# Side-chain changes in a minibinder against the glycerol uptake operon antiterminator

The binder covered a surface made mostly of loops and strands on the glycerol uptake operon antiterminator regulatory protein from Bacillota. Phenylalanine, methionine, leucine, isoleucine and proline gave this site a broad hydrophobic area, interspersed with histidines, serine and charged residues.

Target sequence: MIQKKEIIASVHDEIALERVLKNNEVDTVFLMSGDLLSSKDQVQKLQGKGKKVFLHIDFMQGLQTDSKGVKYVAEILKPNGIISTKGYIVQEAKKHELLTIQRIFLIDTAAFHNGIAHIRSSKPHAVEVMPGLMPKMIKRLTENLSQPVIAGGLIRTFEEISAAFAGGASAVSLSCPEYWSKNEEEGK

Starting binder, a helical design of 64 residues: NELEEVLEFAEEKGFDVKELIEFLKDYLEISGDEKRFFKAFKKLFKDEEDIEIFMRLFRILKNQ

Computed backbone of the complex, before any changes:
Amino acid sequence: MIQKKEIIASVHDEIALERVLKNNEVDTVFLMSGDLLSSKDQVQKLQGKGKKVFLHIDFMQGLQTDSKGVKYVAEILKPNGIISTKGYIVQEAKKHELLTIQRIFLIDTAAFHNGIAHIRSSKPHAVEVMPGLMPKMIKRLTENLSQPVIAGGLIRTFEEISAAFAGGASAVSLSCPEYWSKNEEEGK
Amino acid sequence: NELEEVLEFAEEKGFDVKELIEFLKDYLEISGDEKRFFKAFKKLFKDEEDIEIFMRLFRILKNQ
């Protein structure tokens, strides 16, 4: 599912979509904004470029986040997988053979323990930890979970990307297109 | 208006404002606990302006 030390493009608008369609180094795309009218075309365009596409289903416009919404995504939009904060949506998506990423927020120690319990219950294929700025928490997650851990959210610098990988993240998701190219990471 | 002012300030500080909004909306959906959010973010961000941006956006989005 996730390549080791992968950079994932997090796409929040059409400008970012056009940029990632022209990018040959990013293999996985998170579509973070979508609606029931436009997302099918966006998924098809990205998959036509060989990208693995995950839809953030929780805020998709025109679609309720429930079992029928998941069925629509699986049968009509046909992404490679989904991202959700909701364990029951992850479980429903797995019934439709979608890949699943559960997003969790690790703002304190209580959130860490609750997140572990939720992941062990829902059993997603990977976990995205928010914000992606906590390498010690990332390390603790990797020590407690078997799933790959993706560091995501509010990452703005090369140093933050490096720290997430050093903490044990298998991938980093980024909305900053300058970091979607490996050639722009030189110059340490 | 206040929302536009805060978003312009966040953009000047280098945030992707669409990502920031979606990050906050996801957190509001799960918890929305303002006290826990700000306590954690004060530990993550040393820049008082960054903290102010998060606090103002959080409150605006929560009241929508």

All structures and binding effects described here were computed rather than measured, so however plausible, they remain predictions.

Helix 2 of the starting binder supplied much of the interface, with support from helix 3 and from residues gathered around target R156. Each mutant was built from the best design so far, called the reference, and compared with it.

## A40->E

The change A40->E, in helix 3, reduced predicted binding. The alanine had rested against target I107. Glutamate kept that contact but also reached target D108, bringing like charges together, and their repulsion was the likely cost. The starting design remained the reference.

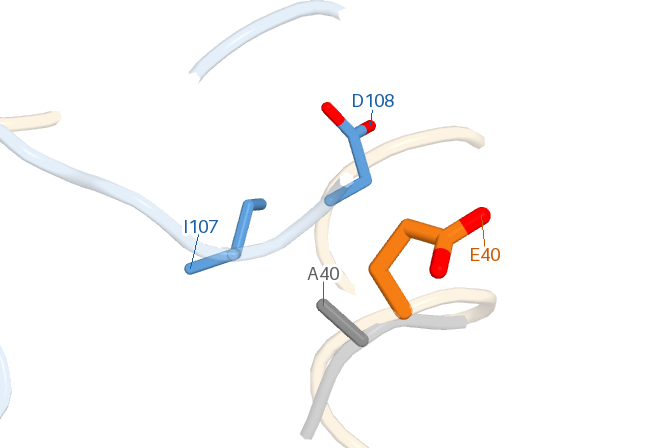
Binder change A40->E beside target I107 and D108, with the old side chain in gray, the new one in orange and target residues in blue. Only one of the repeated predictions is pictured each time, with dashes for its possible hydrogen bonds; the text goes by what most predictions agree on, which may be fewer bonds.

## D26->W

The helix 2 mutant D26->W underperformed in silico. Although close to the target's acidic D58, the aspartate had formed a salt bridge with target R103, hydrogen-bonded to H56 and lain against F59, T85 and F105. Tryptophan retained only the F105 contact, and binder K18, E22 and K25 lost packing too. A bulky, neutral ring apparently fitted this partly polar site poorly.

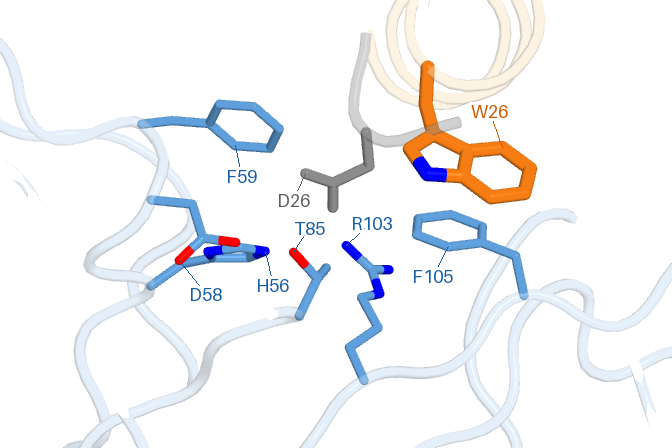
D26->W among target H56, D58, F59, T85, R103 and F105.

## E19->D and R36->N

Together, E19->D in helix 2 and R36->N in helix 3 scored below the reference. The shorter acid stayed against target H12 and S175, but its hydrogen bond moved from S175 to the L154 backbone. Asparagine gave up the arginine's salt bridge to target D108 and hardly reached I107. That loss was a plausible cause, though the two changes were not separated.

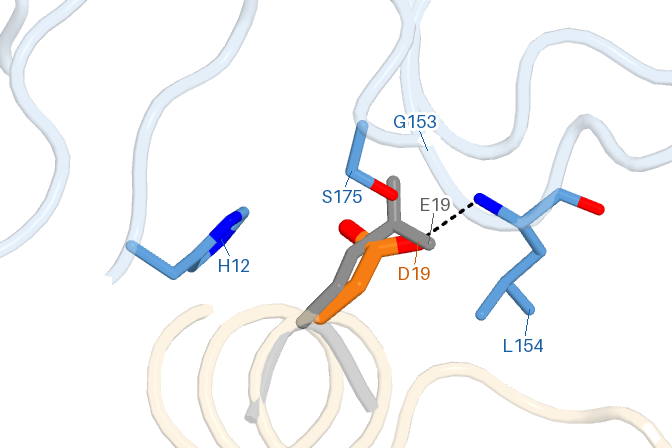
E19->D with target H12, G153, L154 and S175.

## F15->K and R36->K

Combining F15->K, in the loop after helix 1, with R36->K was expected to reduce affinity. K36 preserved both the contact with target I107 and the salt bridge to D108. K15, however, lost the phenylalanine's hold on target R156, and the hydrogen bonds from the binder's K13 backbone to R156 and from binder D16 to target S175 disappeared. The contacts suggested that the loop change was the more damaging one.

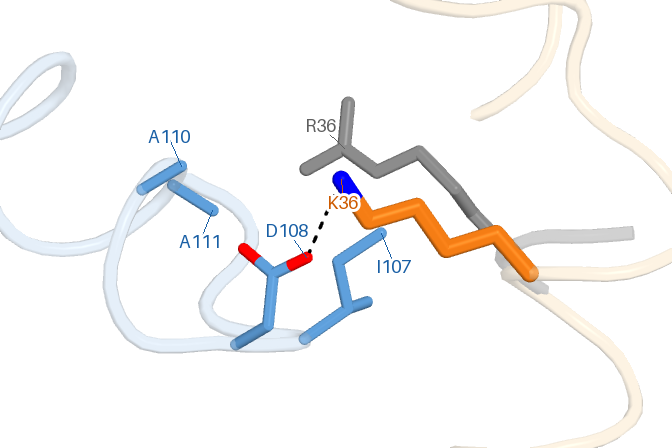
R36->K near target I107, D108, A110 and A111.

## K18->S

Predicted binding was essentially unchanged by K18->S, near the start of helix 2. Serine touched target H12 in place of the lysine's salt bridge with D13, and binder D26 lost contact with target T85. The salt bridge seemed to add little, as is common when water competes for the charges. The change was not kept.

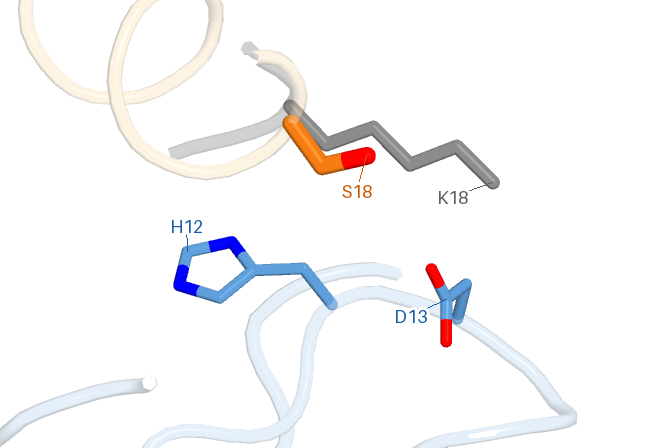
K18->S beside target H12 and D13.

## G14->Q

The loop mutant G14->Q scored about level with the reference. Glycine had only grazed target R156, and glutamine did no more despite its length. Binder K18 picked up a contact with target H12 without evident benefit, and glycine was retained.

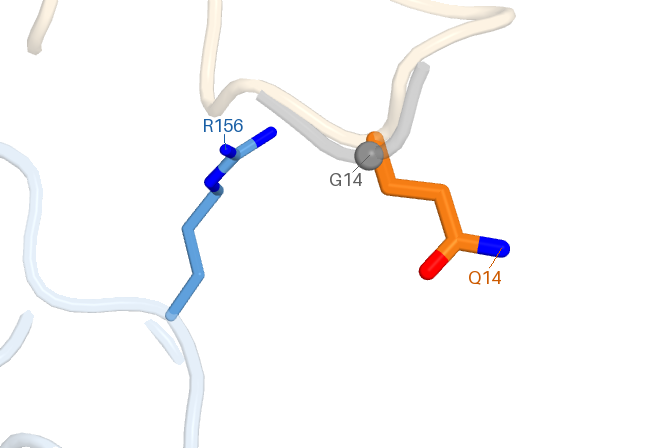
G14->Q near target R156.

## K25->M

In helix 2, K25->M made no appreciable difference to predicted binding. Both side chains leaned on target F59, suggesting that a flexible, partly nonpolar chain sufficed with or without a charge. Binder E29 also came into contact with F59. The reference stayed as it was.

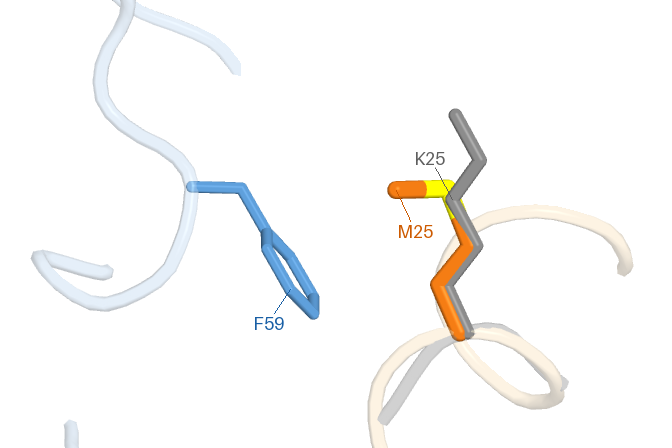
K25->M next to target F59.

## F15->V

With F15->V, predicted binding fell. Valine scarcely reached target R156, and the hydrogen bond from the binder's K13 backbone to that arginine was lost, as it had been in the mutant carrying K15. An aromatic face can interact favorably with a guanidinium group, so the loop phenylalanine may have held R156 in position for this bond.

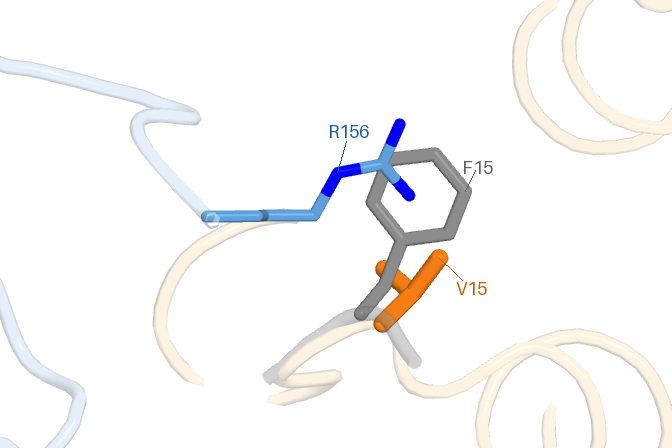
F15->V beside target R156.

## E22->F and F54->L

The mutant pairing E22->F in helix 2 with F54->L in helix 4 outperformed the reference in silico. F22 kept the glutamate's contacts with target H12 and M32 and extended to S33 and F59, while L54 largely withdrew from target L154. Binder K18, F23 and E29 gained contacts with target H12, G153 and F59, respectively. Covering a largely nonpolar patch with a ring was the likeliest benefit, although neither change was tested alone. Both were carried forward in the new reference.

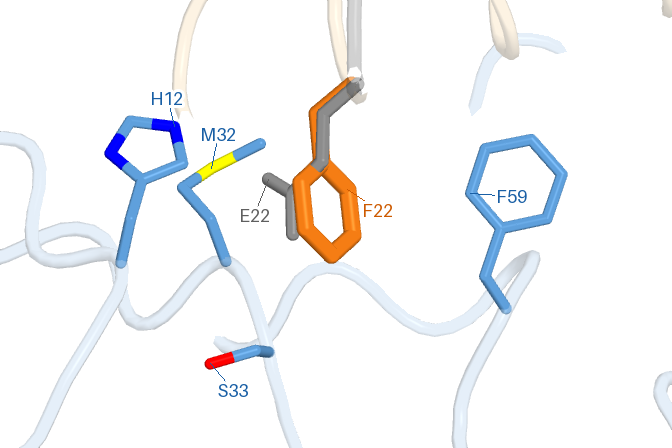
E22->F with target H12, M32, S33 and F59.

## E19->P

E19->P scored below the new reference, in which the glutamate hydrogen-bonded to the backbone of target L154. Proline still touched target H12 and S175 but could not form that bond, and binder K18 slipped away from H12. The missing carboxylate probably mattered, and proline may also have strained the start of helix 2.

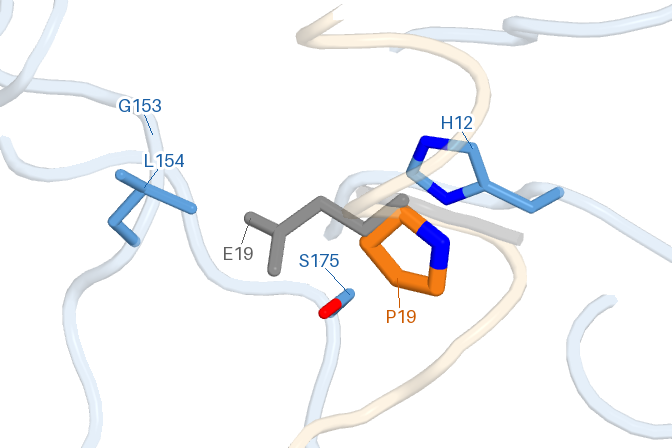
E19->P among target H12, G153, L154 and S175.

## E19->L and L44->F

Introducing E19->L along with L44->F in helix 3 sharply reduced predicted binding. L19 lay against target H12 and G153, without the S175 contact or the hydrogen bond to the L154 backbone. F44 met target M134 just as leucine had, while binder F23 lost target G153 and binder F45 lost target L133. The lost polar bond, crowding by the larger ring, or both could have caused the drop.

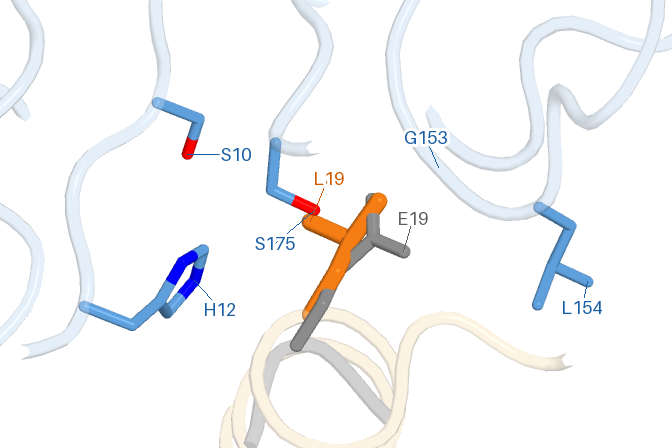
E19->L with target S10, H12, G153, L154 and S175.

## K18->S and F22->Y

K18->S and F22->Y together left the expected affinity about the same. Tyrosine covered the same target residues as phenylalanine, namely H12, M32, S33 and F59. Serine kept a contact with H12 and again gave up the D13 salt bridge. Since K18->S had been neutral earlier, either ring appeared acceptable at position 22. Neither change was adopted.

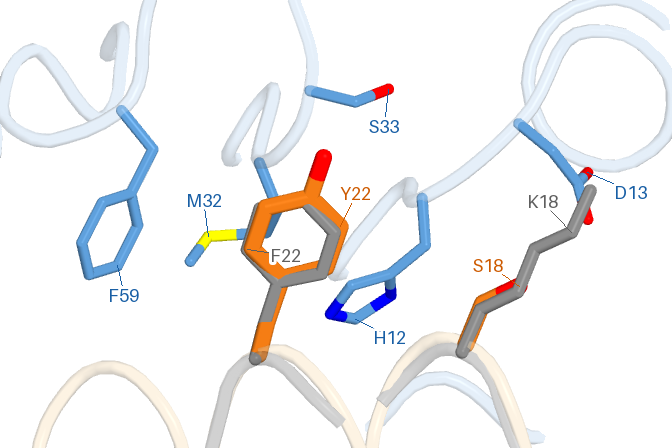
F22->Y and K18->S near target H12, D13, M32, S33 and F59.

## D26->E

Lengthening a helix 2 acid with D26->E improved predicted binding. Glutamate had the same target partners as aspartate, including the R103 salt bridge, the H56 hydrogen bond and the nearby negative charge of D58. Elsewhere, binder F22 exchanged target S33 for H56 and binder L44 reached target P131, while binder F23 and K25 lost target G153 and F59, respectively.

The contacts alone did not explain the gain, though an extra methylene may have let the carboxylate meet its partners with less strain. This mutant became the reference.

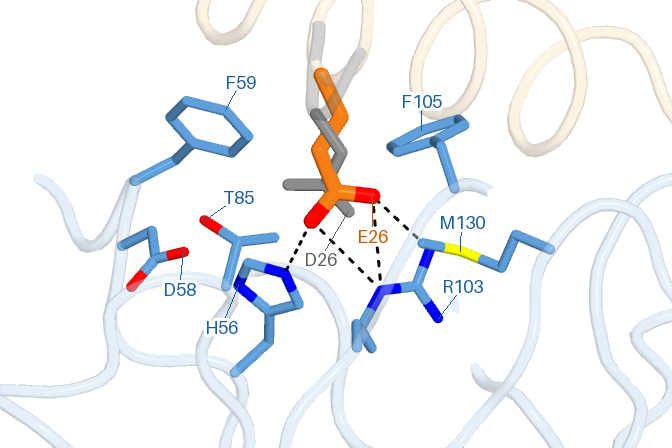
D26->E among target H56, D58, F59, T85, R103, F105 and M130.

## F23->M and E29->F

The helix 2 changes F23->M and E29->F jointly underperformed in silico. Methionine stayed against target F105 and L154 but traded P131 for M130. F29 touched target F59 and K86, but could not replace the glutamate's salt bridge with K86. Binder F41 left target I107 and, along with F45, met L154. Losing either the ring at position 23 or the charge at position 29 could have been responsible.

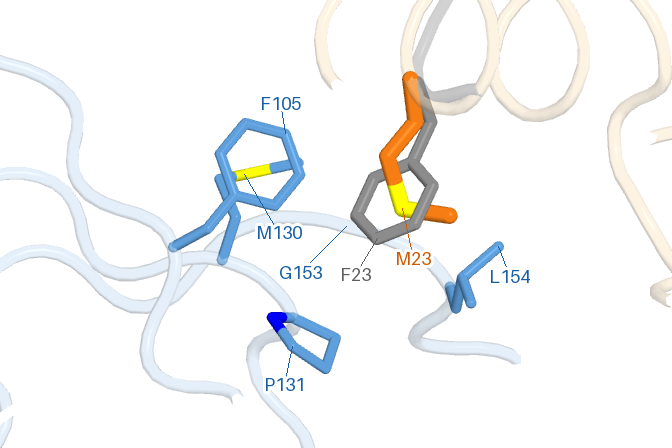
F23->M with target F105, M130, P131, G153 and L154.

## F15->I and F23->S

The combination of F15->I and F23->S scored far below the reference. Isoleucine made no lasting contact with the target, and the binder's K13 backbone again lost its bond to target R156. Serine hydrogen-bonded to target R103 and touched M130, but abandoned F105, P131 and L154. New polar interactions, including one from binder E19 to the target's G153 backbone, evidently could not make up for removing both rings.

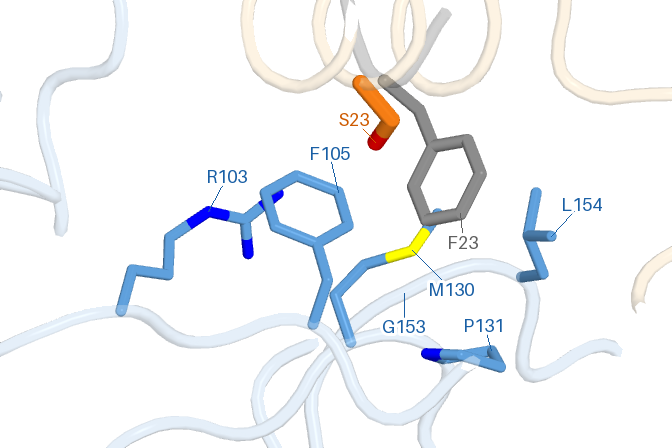
F23->S among target R103, F105, M130, P131, G153 and L154.

## L20->Y and E29->L

L20->Y with E29->L, both in helix 2, was expected to reduce affinity greatly. Tyrosine pressed against target L154, which leucine had only brushed, and L29 kept target F59 without the K86 salt bridge. Binder K13 lost its backbone bond to target R156, and binder D16 no longer rested on target S175. The bulkier tyrosine may have displaced this neighboring stretch, but its effect could not be separated from that of the lost charge.

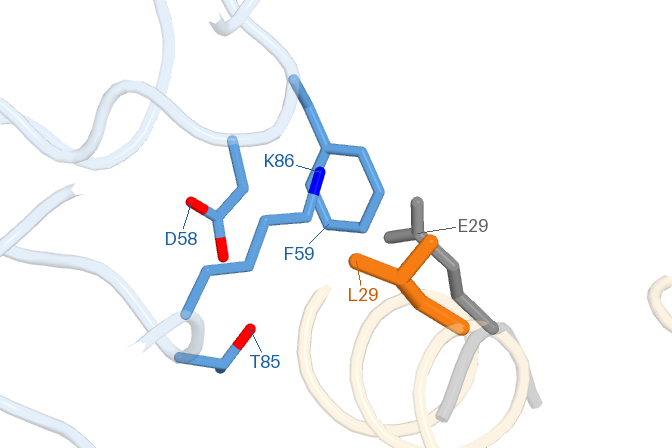
E29->L near target D58, F59, T85 and K86.

## F37->L

The helix 3 mutant F37->L scored above the reference. Phenylalanine had had no persistent target contact and leucine only skimmed I107, so the effect was probably indirect. Binder F41 moved from target I107 and P131 to L154, and binder L44 gained target L133, while binder E19 lost a hydrogen bond to target S175. The smaller residue may have allowed helix 3 to settle better against the hydrophobic loops. The change was kept in the reference.

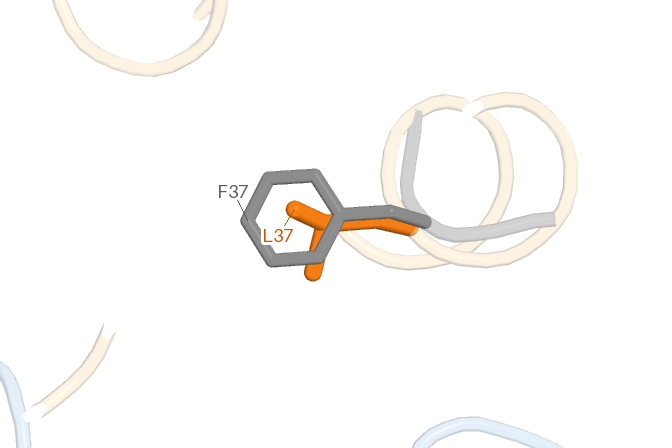
F37->L, with no target residue near enough to be drawn.

## E19->S and L37->Y

Predicted binding was reduced when E19->S was combined with L37->Y. Serine reached only target H12, giving up G153, S175 and the hydrogen bond to the L154 backbone. Tyrosine found no stable partner on the target, and binder L44 lost target P131. Both a shortened reach at position 19 and the return of a ring at position 37 were plausible causes, and the pair was not carried forward.

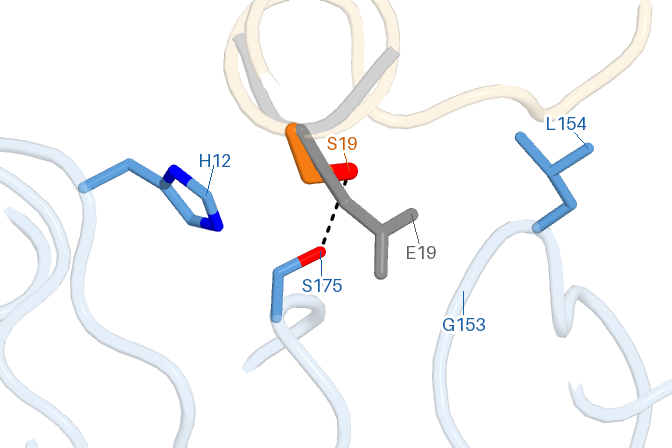
E19->S beside target H12, G153, L154 and S175.

## The final design

The best design carried E22->F, D26->E, F37->L and F54->L. It scored far above the starting binder in silico, and its interface was predicted with confidence.

Final sequence: NELEEVLEFAEEKGFDVKELIFFLKEYLEISGDEKRLFKAFKKLFKDEEDIEILMRLFRILKNQ

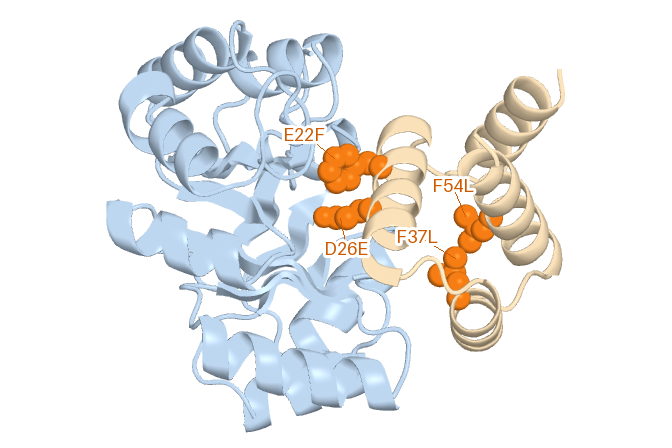
The whole final complex, with the target in pale blue, the binder in pale orange and side chains that differ from the start as orange spheres.

## What this target wants from a binder

The predictions favored aromatic rings beside well-placed acids along helix 2. Binder position 22 suited phenylalanine or tyrosine over target H12, M32 and F59. Binder F23 covered target F105, M130, P131 and L154, and both mutants that replaced it scored lower, though each carried another change. At position 26, facing target R103 and H56, glutamate was preferred to aspartate, and aspartate to tryptophan. Glutamate was also favored at position 19, near the target's L154 backbone and S175, although proline was the only replacement tested alone.

Beyond that helix, the models favored phenylalanine at binder position 15 against target R156, and leucine rather than a ring at position 37. In the final interface, binder Y27, I30, A40, F41, L44 and F45 extended the nonpolar cover, while binder R36 and D50 formed salt bridges with target D108 and R156. Binder positions 14, 18 and 25 tolerated the changes tried.

The predictions argued against an acid at binder position 40 beside target D108, a bulky ring at 26, proline at 19 and loss of the ring at 15. Less certainly, because the evidence came from paired changes, they also disfavored tyrosine at 20, hydrophobic residues at 29, asparagine at 36 and phenylalanine at 44.